Target (a virion protein, or possibly one domain of it): MVELGYFSKTWVVDVTAASDVFANPGNGQTFMLRADRKIHIARSVDNNAEATTGDCLLLADEPASFAMEVGGSIAFILADGETDGKIFITQVN

Starting design (a 94-residue minibinder): SFLSESGRRFREEYFKKARSIGAVRRQARRLLEQAESPEERRVAVERLEKRHARALGRELEKAVKEGILSKEEAREVAQPILEAIREAIAAANN

Co-folded model of the target and the binder:
Amino acid sequence: MVELGYFSKTWVVDVTAASDVFANPGNGQTFMLRADRKIHIARSVDNNAEATTGDCLLLADEPASFAMEVGGSIAFILADGETDGKIFITQVN
Amino acid sequence: SFLSESGRRFREEYFKKARSIGAVRRQARRLLEQAESPEERRVAVERLEKRHARALGRELEKAVKEGILSKEEAREVAQPILEAIREAIAAANN
Repeated sequence: MVELGYFSKTWVVDVTAASDVFANPGNGQTFMLRADRKIHIARSVDNNAEATTGDCLLLADEPASFAMEVGGSIAFILADGETDGKIFITQVN
Repeated sequence: SFLSESGRRFREEYFKKARSIGAVRRQARRLLEQAESPEERRVAVERLEKRHARALGRELEKAVKEGILSKEEAREVAQPILEAIREAIAAANN
């Protein structure tokens, strides 16, 4: 029996070599992120975050859990040498 | 506008492998749907255009360093690529 968390909604967005953001849709929630490409990610306290290739590396299909503050976001960008891909962001209640 | 053979190949590969026009349009639509005012839409468009311009600049710099394009060829190919990106963003802003 799994009582410790729930997966309620998943967003699917493109990841490219141009940095993009996913803004927290609610109030201080936990999320799980996975990409089908190697990417870099950076969390921010607002929705102006920009990821660079110096930020945290996430390997393809490697899940990462994180929390976002109210008004926060997570930025993402392809690692060098990658082609366009998808990220999958799941809200964990 | 006229492009060298190397410039035409670079543009073709750029949109084929790394920065598809479909992905640009989807990014733009998502960000514009999140905007809550005309000012937020304008800021979102400007930000997205700037980020794509920086990404293109990095790829062009790499191509010049590797001898794939001359500096002149890189300048010449940048404009039609950016124009295609701006057109994709504008189409999403309907």

The site on the target combined strand residues, including Val13, Asp14, Asp20 and Val21, with loops at Thr16–Ser19, Asn47–Glu50 and Glu82–Asp84. The binder faced it with the end of helix 1, the following loop, and helices 2 and 3. All substitutions were made in the binder, each trial building on the running best. Structures and binding effects alike came from computation, not measurement.

## Trial 1: Ile21 and Lys62

Leucine in place of Ile21, together with alanine in place of Lys62, was predicted to stabilize the complex. Position 21, in helix 2, made no steady target contact with either side chain, and position 62, in helix 3, lost only a glancing contact with target Asp80. Elsewhere, a backbone hydrogen bond to target Asp84 passed from binder Lys17 to binder Ala18, and binder Arg19 engaged target Glu82 and Asp84. The benefit may have been indirect, and neither substitution could be credited alone. Both were carried forward.

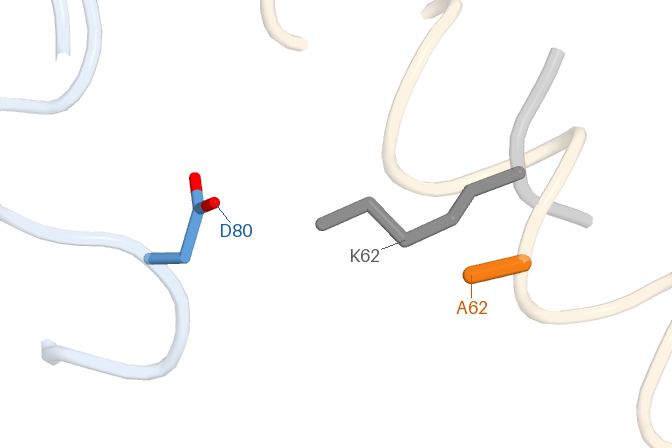
Alanine in place of Lys62 near target Asp80, with the old side chain gray, the new one orange and target residues blue. These views use one predicted model apiece and draw its polar contacts as dashes; only those that persist from model to model count as bonds in the text.

## Trial 2: Leu31 and Arg58

Valine in place of Leu31, with tyrosine in place of Arg58, would on this prediction make binding far weaker. No reliable bound arrangement emerged. Leu31, in helix 2, had only grazed target Asp20, whereas Arg58, in helix 3, had hydrogen-bonded to the backbone of target Ala17. Losing that bond was a plausible cause, although the two effects were not separated.

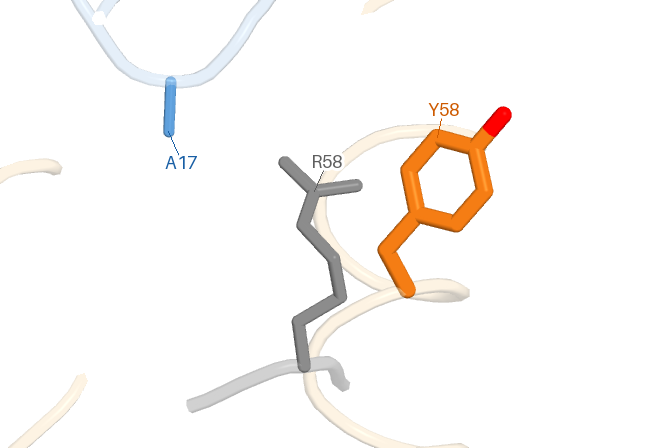
Tyrosine in place of Arg58, shown with target Ala17.

## Trial 3: Ala55

The variant with phenylalanine in place of Ala55 was expected to lose much of its affinity, and could not be placed confidently on the target. This helix 3 alanine had rested against target Ala17. Where a methyl group already reached the loop, an aromatic ring probably had no room.

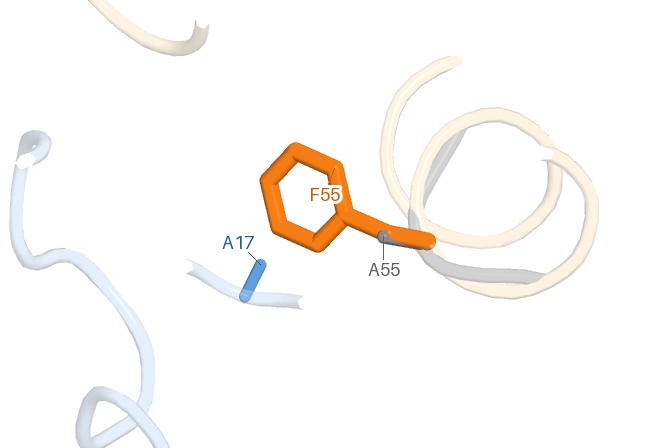
Phenylalanine in place of Ala55, overlaid on the earlier design's pose beside target Ala17.

## Trial 4: Arg19

The computed outcome of valine in place of Arg19 was a more stable complex. Valine kept this loop position's packing against target Ala17 but gave up the salt bridge to target Asp84 and the hydrogen bond to the Glu82 backbone. Binder Lys17 meanwhile packed against target Thr83 and recovered its backbone bond to Asp84, while the backbone of binder Ala18 switched to target Ala17. A compact, branched residue may have seated the loop well enough to outweigh the lost polar contacts. Val19 was carried forward.

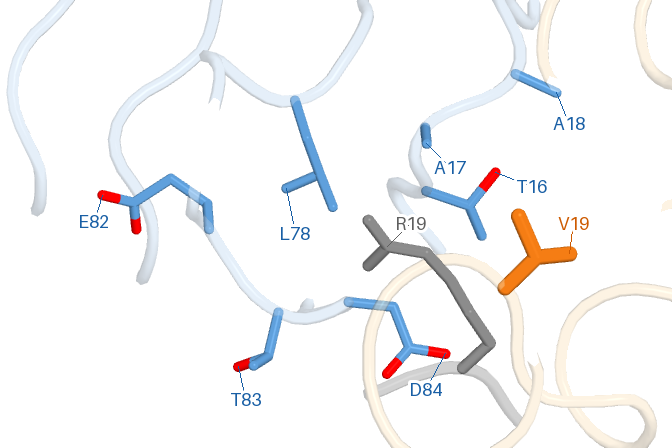
Valine in place of Arg19, among target residues including Ala17, Glu82, Thr83 and Asp84.

## Trial 5: Arg47 and Ile89

Isoleucine in place of Arg47, with glutamate in place of Ile89, was predicted to make binding much weaker. The model gave no dependable complex. Arg47, in helix 3, had lain against target Asn48, which the shorter, nonpolar isoleucine might not reach. Ile89, in helix 4, had no steady target contact, but a charge there could have disturbed the binder's own packing. Either might have been responsible.

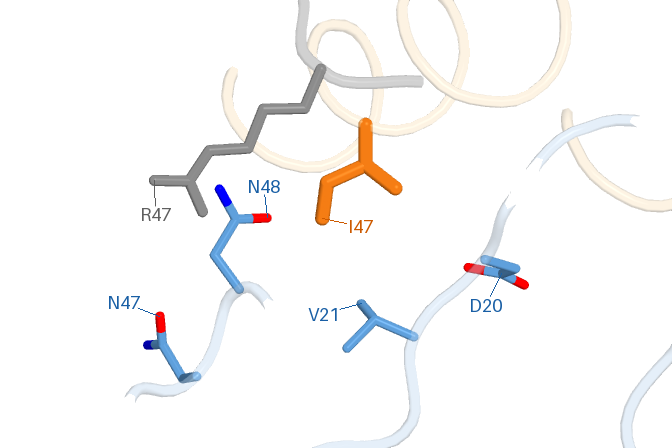
Isoleucine in place of Arg47, overlaid on the earlier design's pose near target Asn47 and Asn48.

## Trial 6: Ala18

With leucine in place of Ala18, the binder was expected to gain affinity. This residue, at the end of helix 1, retained its backbone hydrogen bond to target Ala17 and now packed against it as well. Binder Gln27 also gained packing and a hydrogen bond with target Asp20, although binder Arg26 ceased packing against target Asp14. The longer nonpolar side chain probably covered the target's alanine more fully. Leu18 was carried forward.

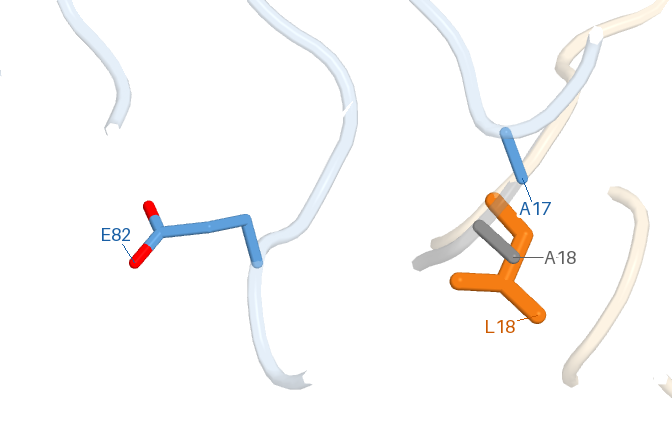
Leucine in place of Ala18, shown with target Ala17 and Glu82.

## Trial 7: Leu18

Histidine in place of Leu18 destabilized the modelled complex. The backbone bond to target Ala17 survived, but both position 18 and binder Val19 stopped packing against that residue, and binder Arg51 lost its packing with target Val21. A flat, polar ring appeared to suit this small nonpolar surface less well than leucine.

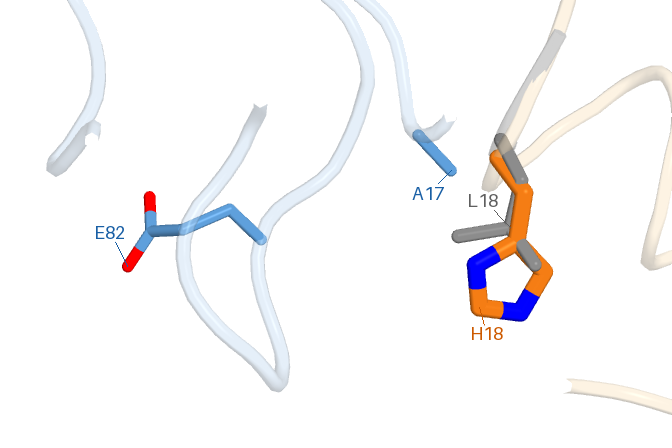
Histidine in place of Leu18, shown with target Ala17 and Glu82.

## Trial 8: Lys17 and His52

Arginine in place of Lys17, with methionine in place of His52, would make binding far weaker according to the prediction. No trustworthy pose was found. Lys17, in helix 1, had contacted target Thr83 and the Asp84 backbone, while His52, in helix 3, had packed against target Ala18. Arginine preserved the positive charge, whereas methionine changed both shape and polarity, but this trial could not apportion the loss.

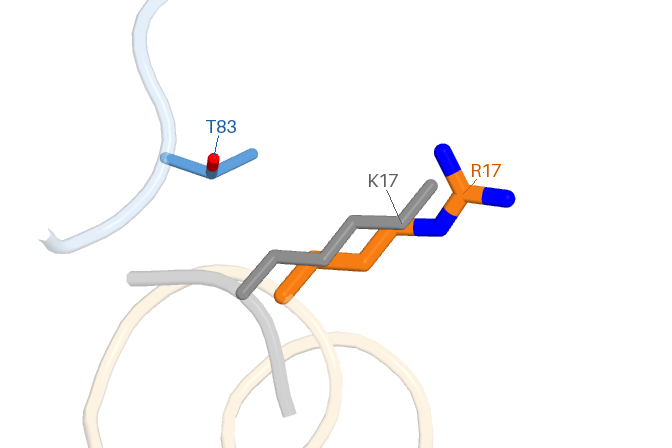
Arginine in place of Lys17, overlaid on the earlier design's pose beside target Thr83.

## Trial 9: His52

The variant carrying only methionine in place of His52 was predicted to suffer a large loss of affinity. It too lacked a convincing bound pose, so this substitution sufficed to account for the previous result, leaving the effect of arginine at position 17 unknown. A flexible thioether evidently could not replace the rigid, polar ring against target Ala18.

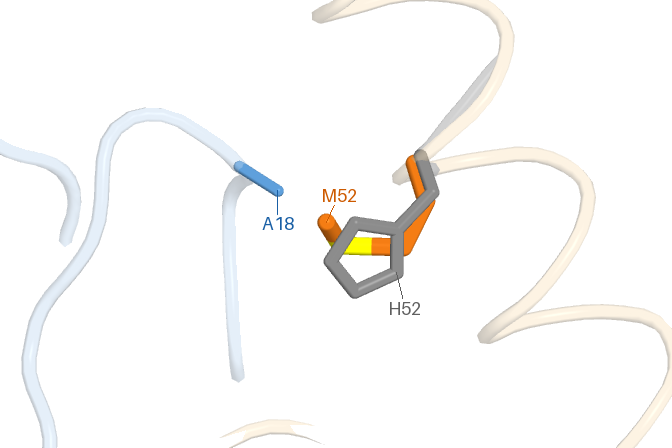
Methionine in place of His52, overlaid on the earlier design's pose beside target Ala18.

## Trial 10: Leu31 and His52

Tyrosine in place of Leu31, with leucine in place of His52, strongly destabilized the computed complex. Its arrangement could no longer be assigned with confidence. Leu31 had only brushed target Asp20 and Val21, and tyrosine may have crowded them. Leucine, like methionine, removed the ring that met target Ala18, which was consistent with a need for histidine but did not isolate it.

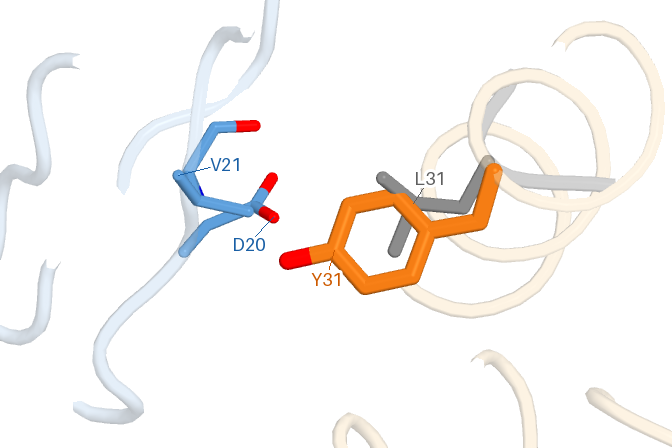
Tyrosine in place of Leu31, overlaid on the earlier design's pose near target Asp20 and Val21.

## Trial 11: Glu87

On this prediction, arginine in place of Glu87 would make binding essentially no different. Neither residue made steady contact with the target from helix 4, which presumably explained the tolerance of a charge reversal. Binder Gln27 lost its hydrogen bond to target Asp20 without evident cost. The running best was retained.

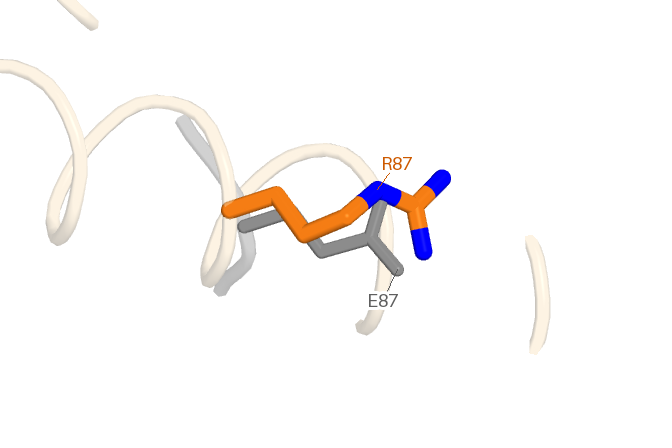
Arginine in place of Glu87, with no target residue near enough to be drawn.

## Trial 12: Ala23

With tyrosine in place of Ala23, the binder was expected to lose a great deal of affinity, and no credible complex was obtained. The alanine had packed against target Asp14 where helix 2 lay close to the strand. A phenol ring was probably too large for that gap.

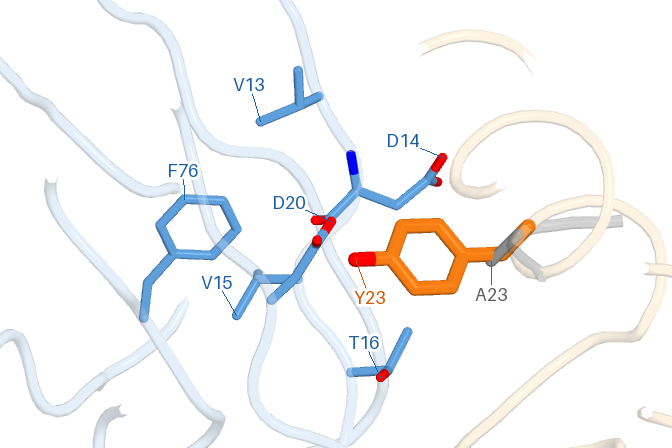
Tyrosine in place of Ala23, overlaid on the earlier design's pose near target Asp14, Thr16 and Asp20.

## Trial 13: Arg11

Leucine in place of Arg11 left the predicted stability of the complex about the same. This helix 1 position had no steady target contact before or after. The bond between binder Gln27 and target Asp20 again disappeared, suggesting that it contributed little by itself. The substitution was not carried forward.

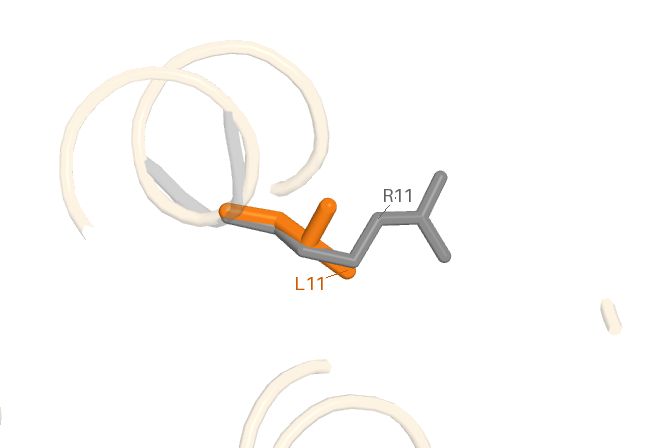
Leucine in place of Arg11, with no target residue within drawing distance.

## Trial 14: Gln27

Methionine in place of Gln27 was computed to make binding much weaker, leaving the binder without a well-defined pose. The glutamine, in helix 2, had packed against and hydrogen-bonded to target Asp20. Since that bond had seemed dispensable, the likelier difficulty was a differently shaped, nonpolar side chain pressed against a carboxylate.

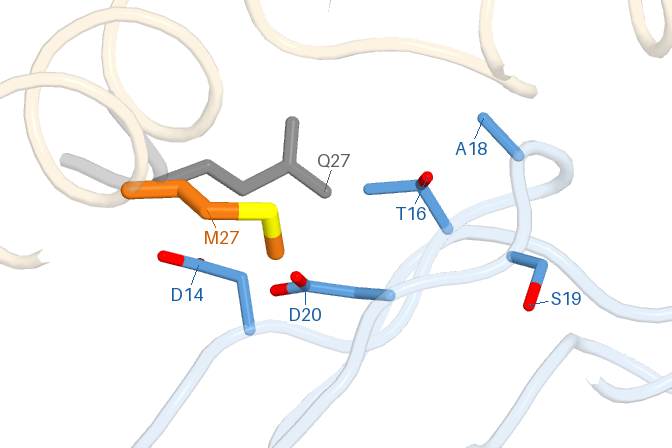
Methionine in place of Gln27, overlaid on the earlier design's pose near target Thr16, Ser19 and Asp20.

## Trial 15: Arg30

The variant with proline in place of Arg30 was predicted to lose affinity sharply, and no reliable pose remained. The arginine had packed against target Val13, formed a salt bridge with Asp20 and hydrogen-bonded to the Val21 backbone. Proline offered neither that reach nor that charge, and probably also distorted helix 2.

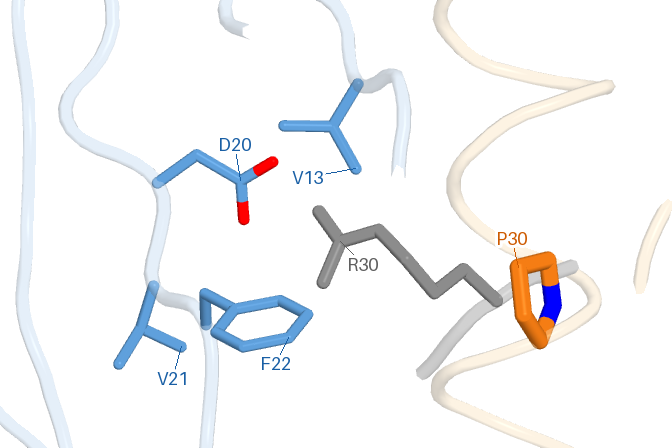
Proline in place of Arg30, overlaid on the earlier design's pose near target Val13, Asp20 and Val21.

## Trial 16: Arg51

The modelled outcome of tryptophan in place of Arg51 was severe destabilization, with the binder's placement left uncertain. From helix 3, the arginine had packed against target Val21 and hydrogen-bonded to Asn48 and the Ala49 backbone. A bulky, rigid indole was unlikely to reproduce the bonds made by a guanidinium group on a flexible chain.

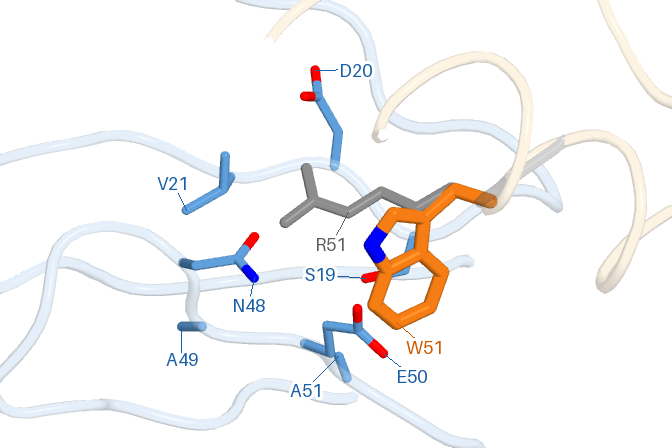
Tryptophan in place of Arg51, overlaid on the earlier design's pose near target Val21, Asn48 and Ala49.

## Trial 17: Leu18

Valine in place of Leu18 would, by this prediction, make binding weaker. It kept both the packing and the backbone bond with target Ala17, and the backbone at binder positions 18 and 19 even gained hydrogen bonds to target Asp84, although the bond from binder Gln27 to target Asp20 lapsed. These contacts did not explain the decline. Valine's shorter reach or poorer helix propensity might have contributed.

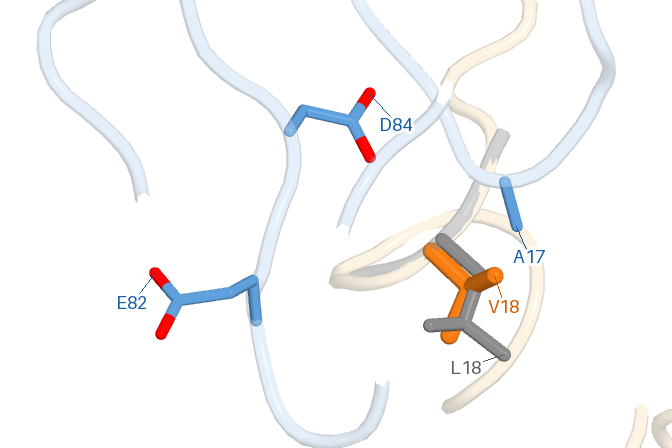
Valine in place of Leu18, shown with target Ala17, Glu82 and Asp84.

## Trial 18: Lys17

With histidine in place of Lys17, the binder was expected to lose affinity. Histidine preserved the packing against target Thr83 and the backbone bond to Asp84, but binder Arg51 no longer packed against target Val21, and binder Gln27 lost its bond to target Asp20. The local contacts gave no clear cause, though lysine's positive charge may have suited this acidic loop better.

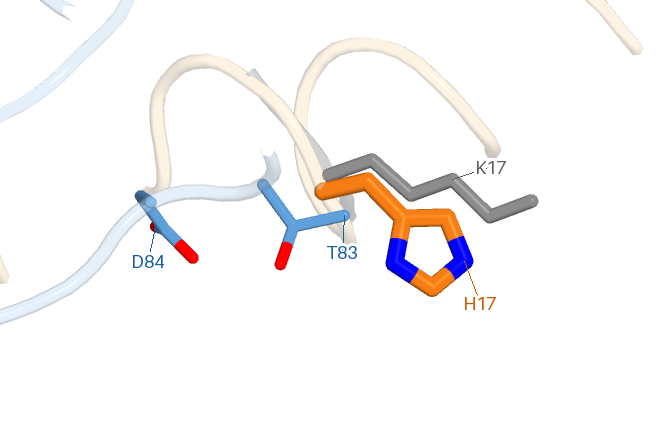
Histidine in place of Lys17, shown with target Thr83 and Asp84.

## The final design and the preferences of the site

The best design overall arose in trial 6 and carried Leu18, Val19, Leu21 and Ala62. It was predicted to bind far better than the starting design, through a confidently modelled interface.

Final design: SFLSESGRRFREEYFKKLVSLGAVRRQARRLLEQAESPEERRVAVERLEKRHARALGRELEAAVKEGILSKEEAREVAQPILEAIREAIAAANN

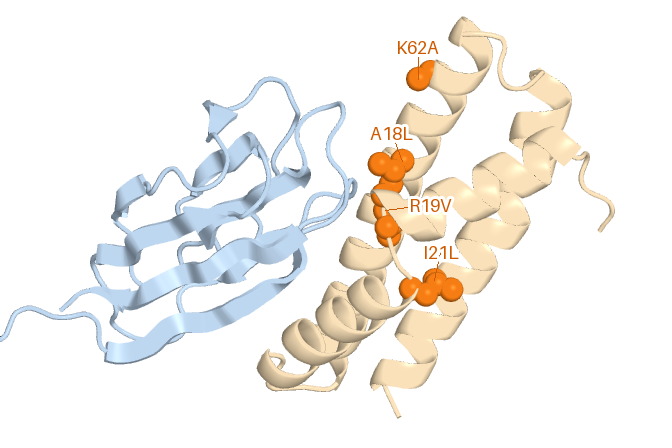
The final complex, with the target pale blue, the binder pale orange and side chains differing from the start as orange spheres.

The predictions favored aliphatic side chains around target Ala17: leucine at binder position 18, in preference to alanine, valine or histidine, and valine rather than arginine at 19. Beside them, lysine at 17 suited the target's Thr83–Asp84 loop better than histidine.

The rest of the interface was largely polar. In helix 2, binder Gln27 and Arg30 met target Asp20. In helix 3, binder Arg51 reached target Val21, Asn48 and Ala49, and binder His52 rested against target Ala18. The predictions favored keeping all of these. Binder Arg47 and Arg58 also bonded to the target's loops but were changed only alongside other residues, and the salt bridges from binder Arg26 and Arg54 to target Asp14 and Glu50, respectively, went untested.

Binder positions 11 and 87, away from the target, tolerated change without benefit. The computed results argued against aromatic bulk at the closely packed Ala23 and Ala55, proline within helix 2, and hydrophobic replacements for the polar side chains at binder positions 27, 51 and 52.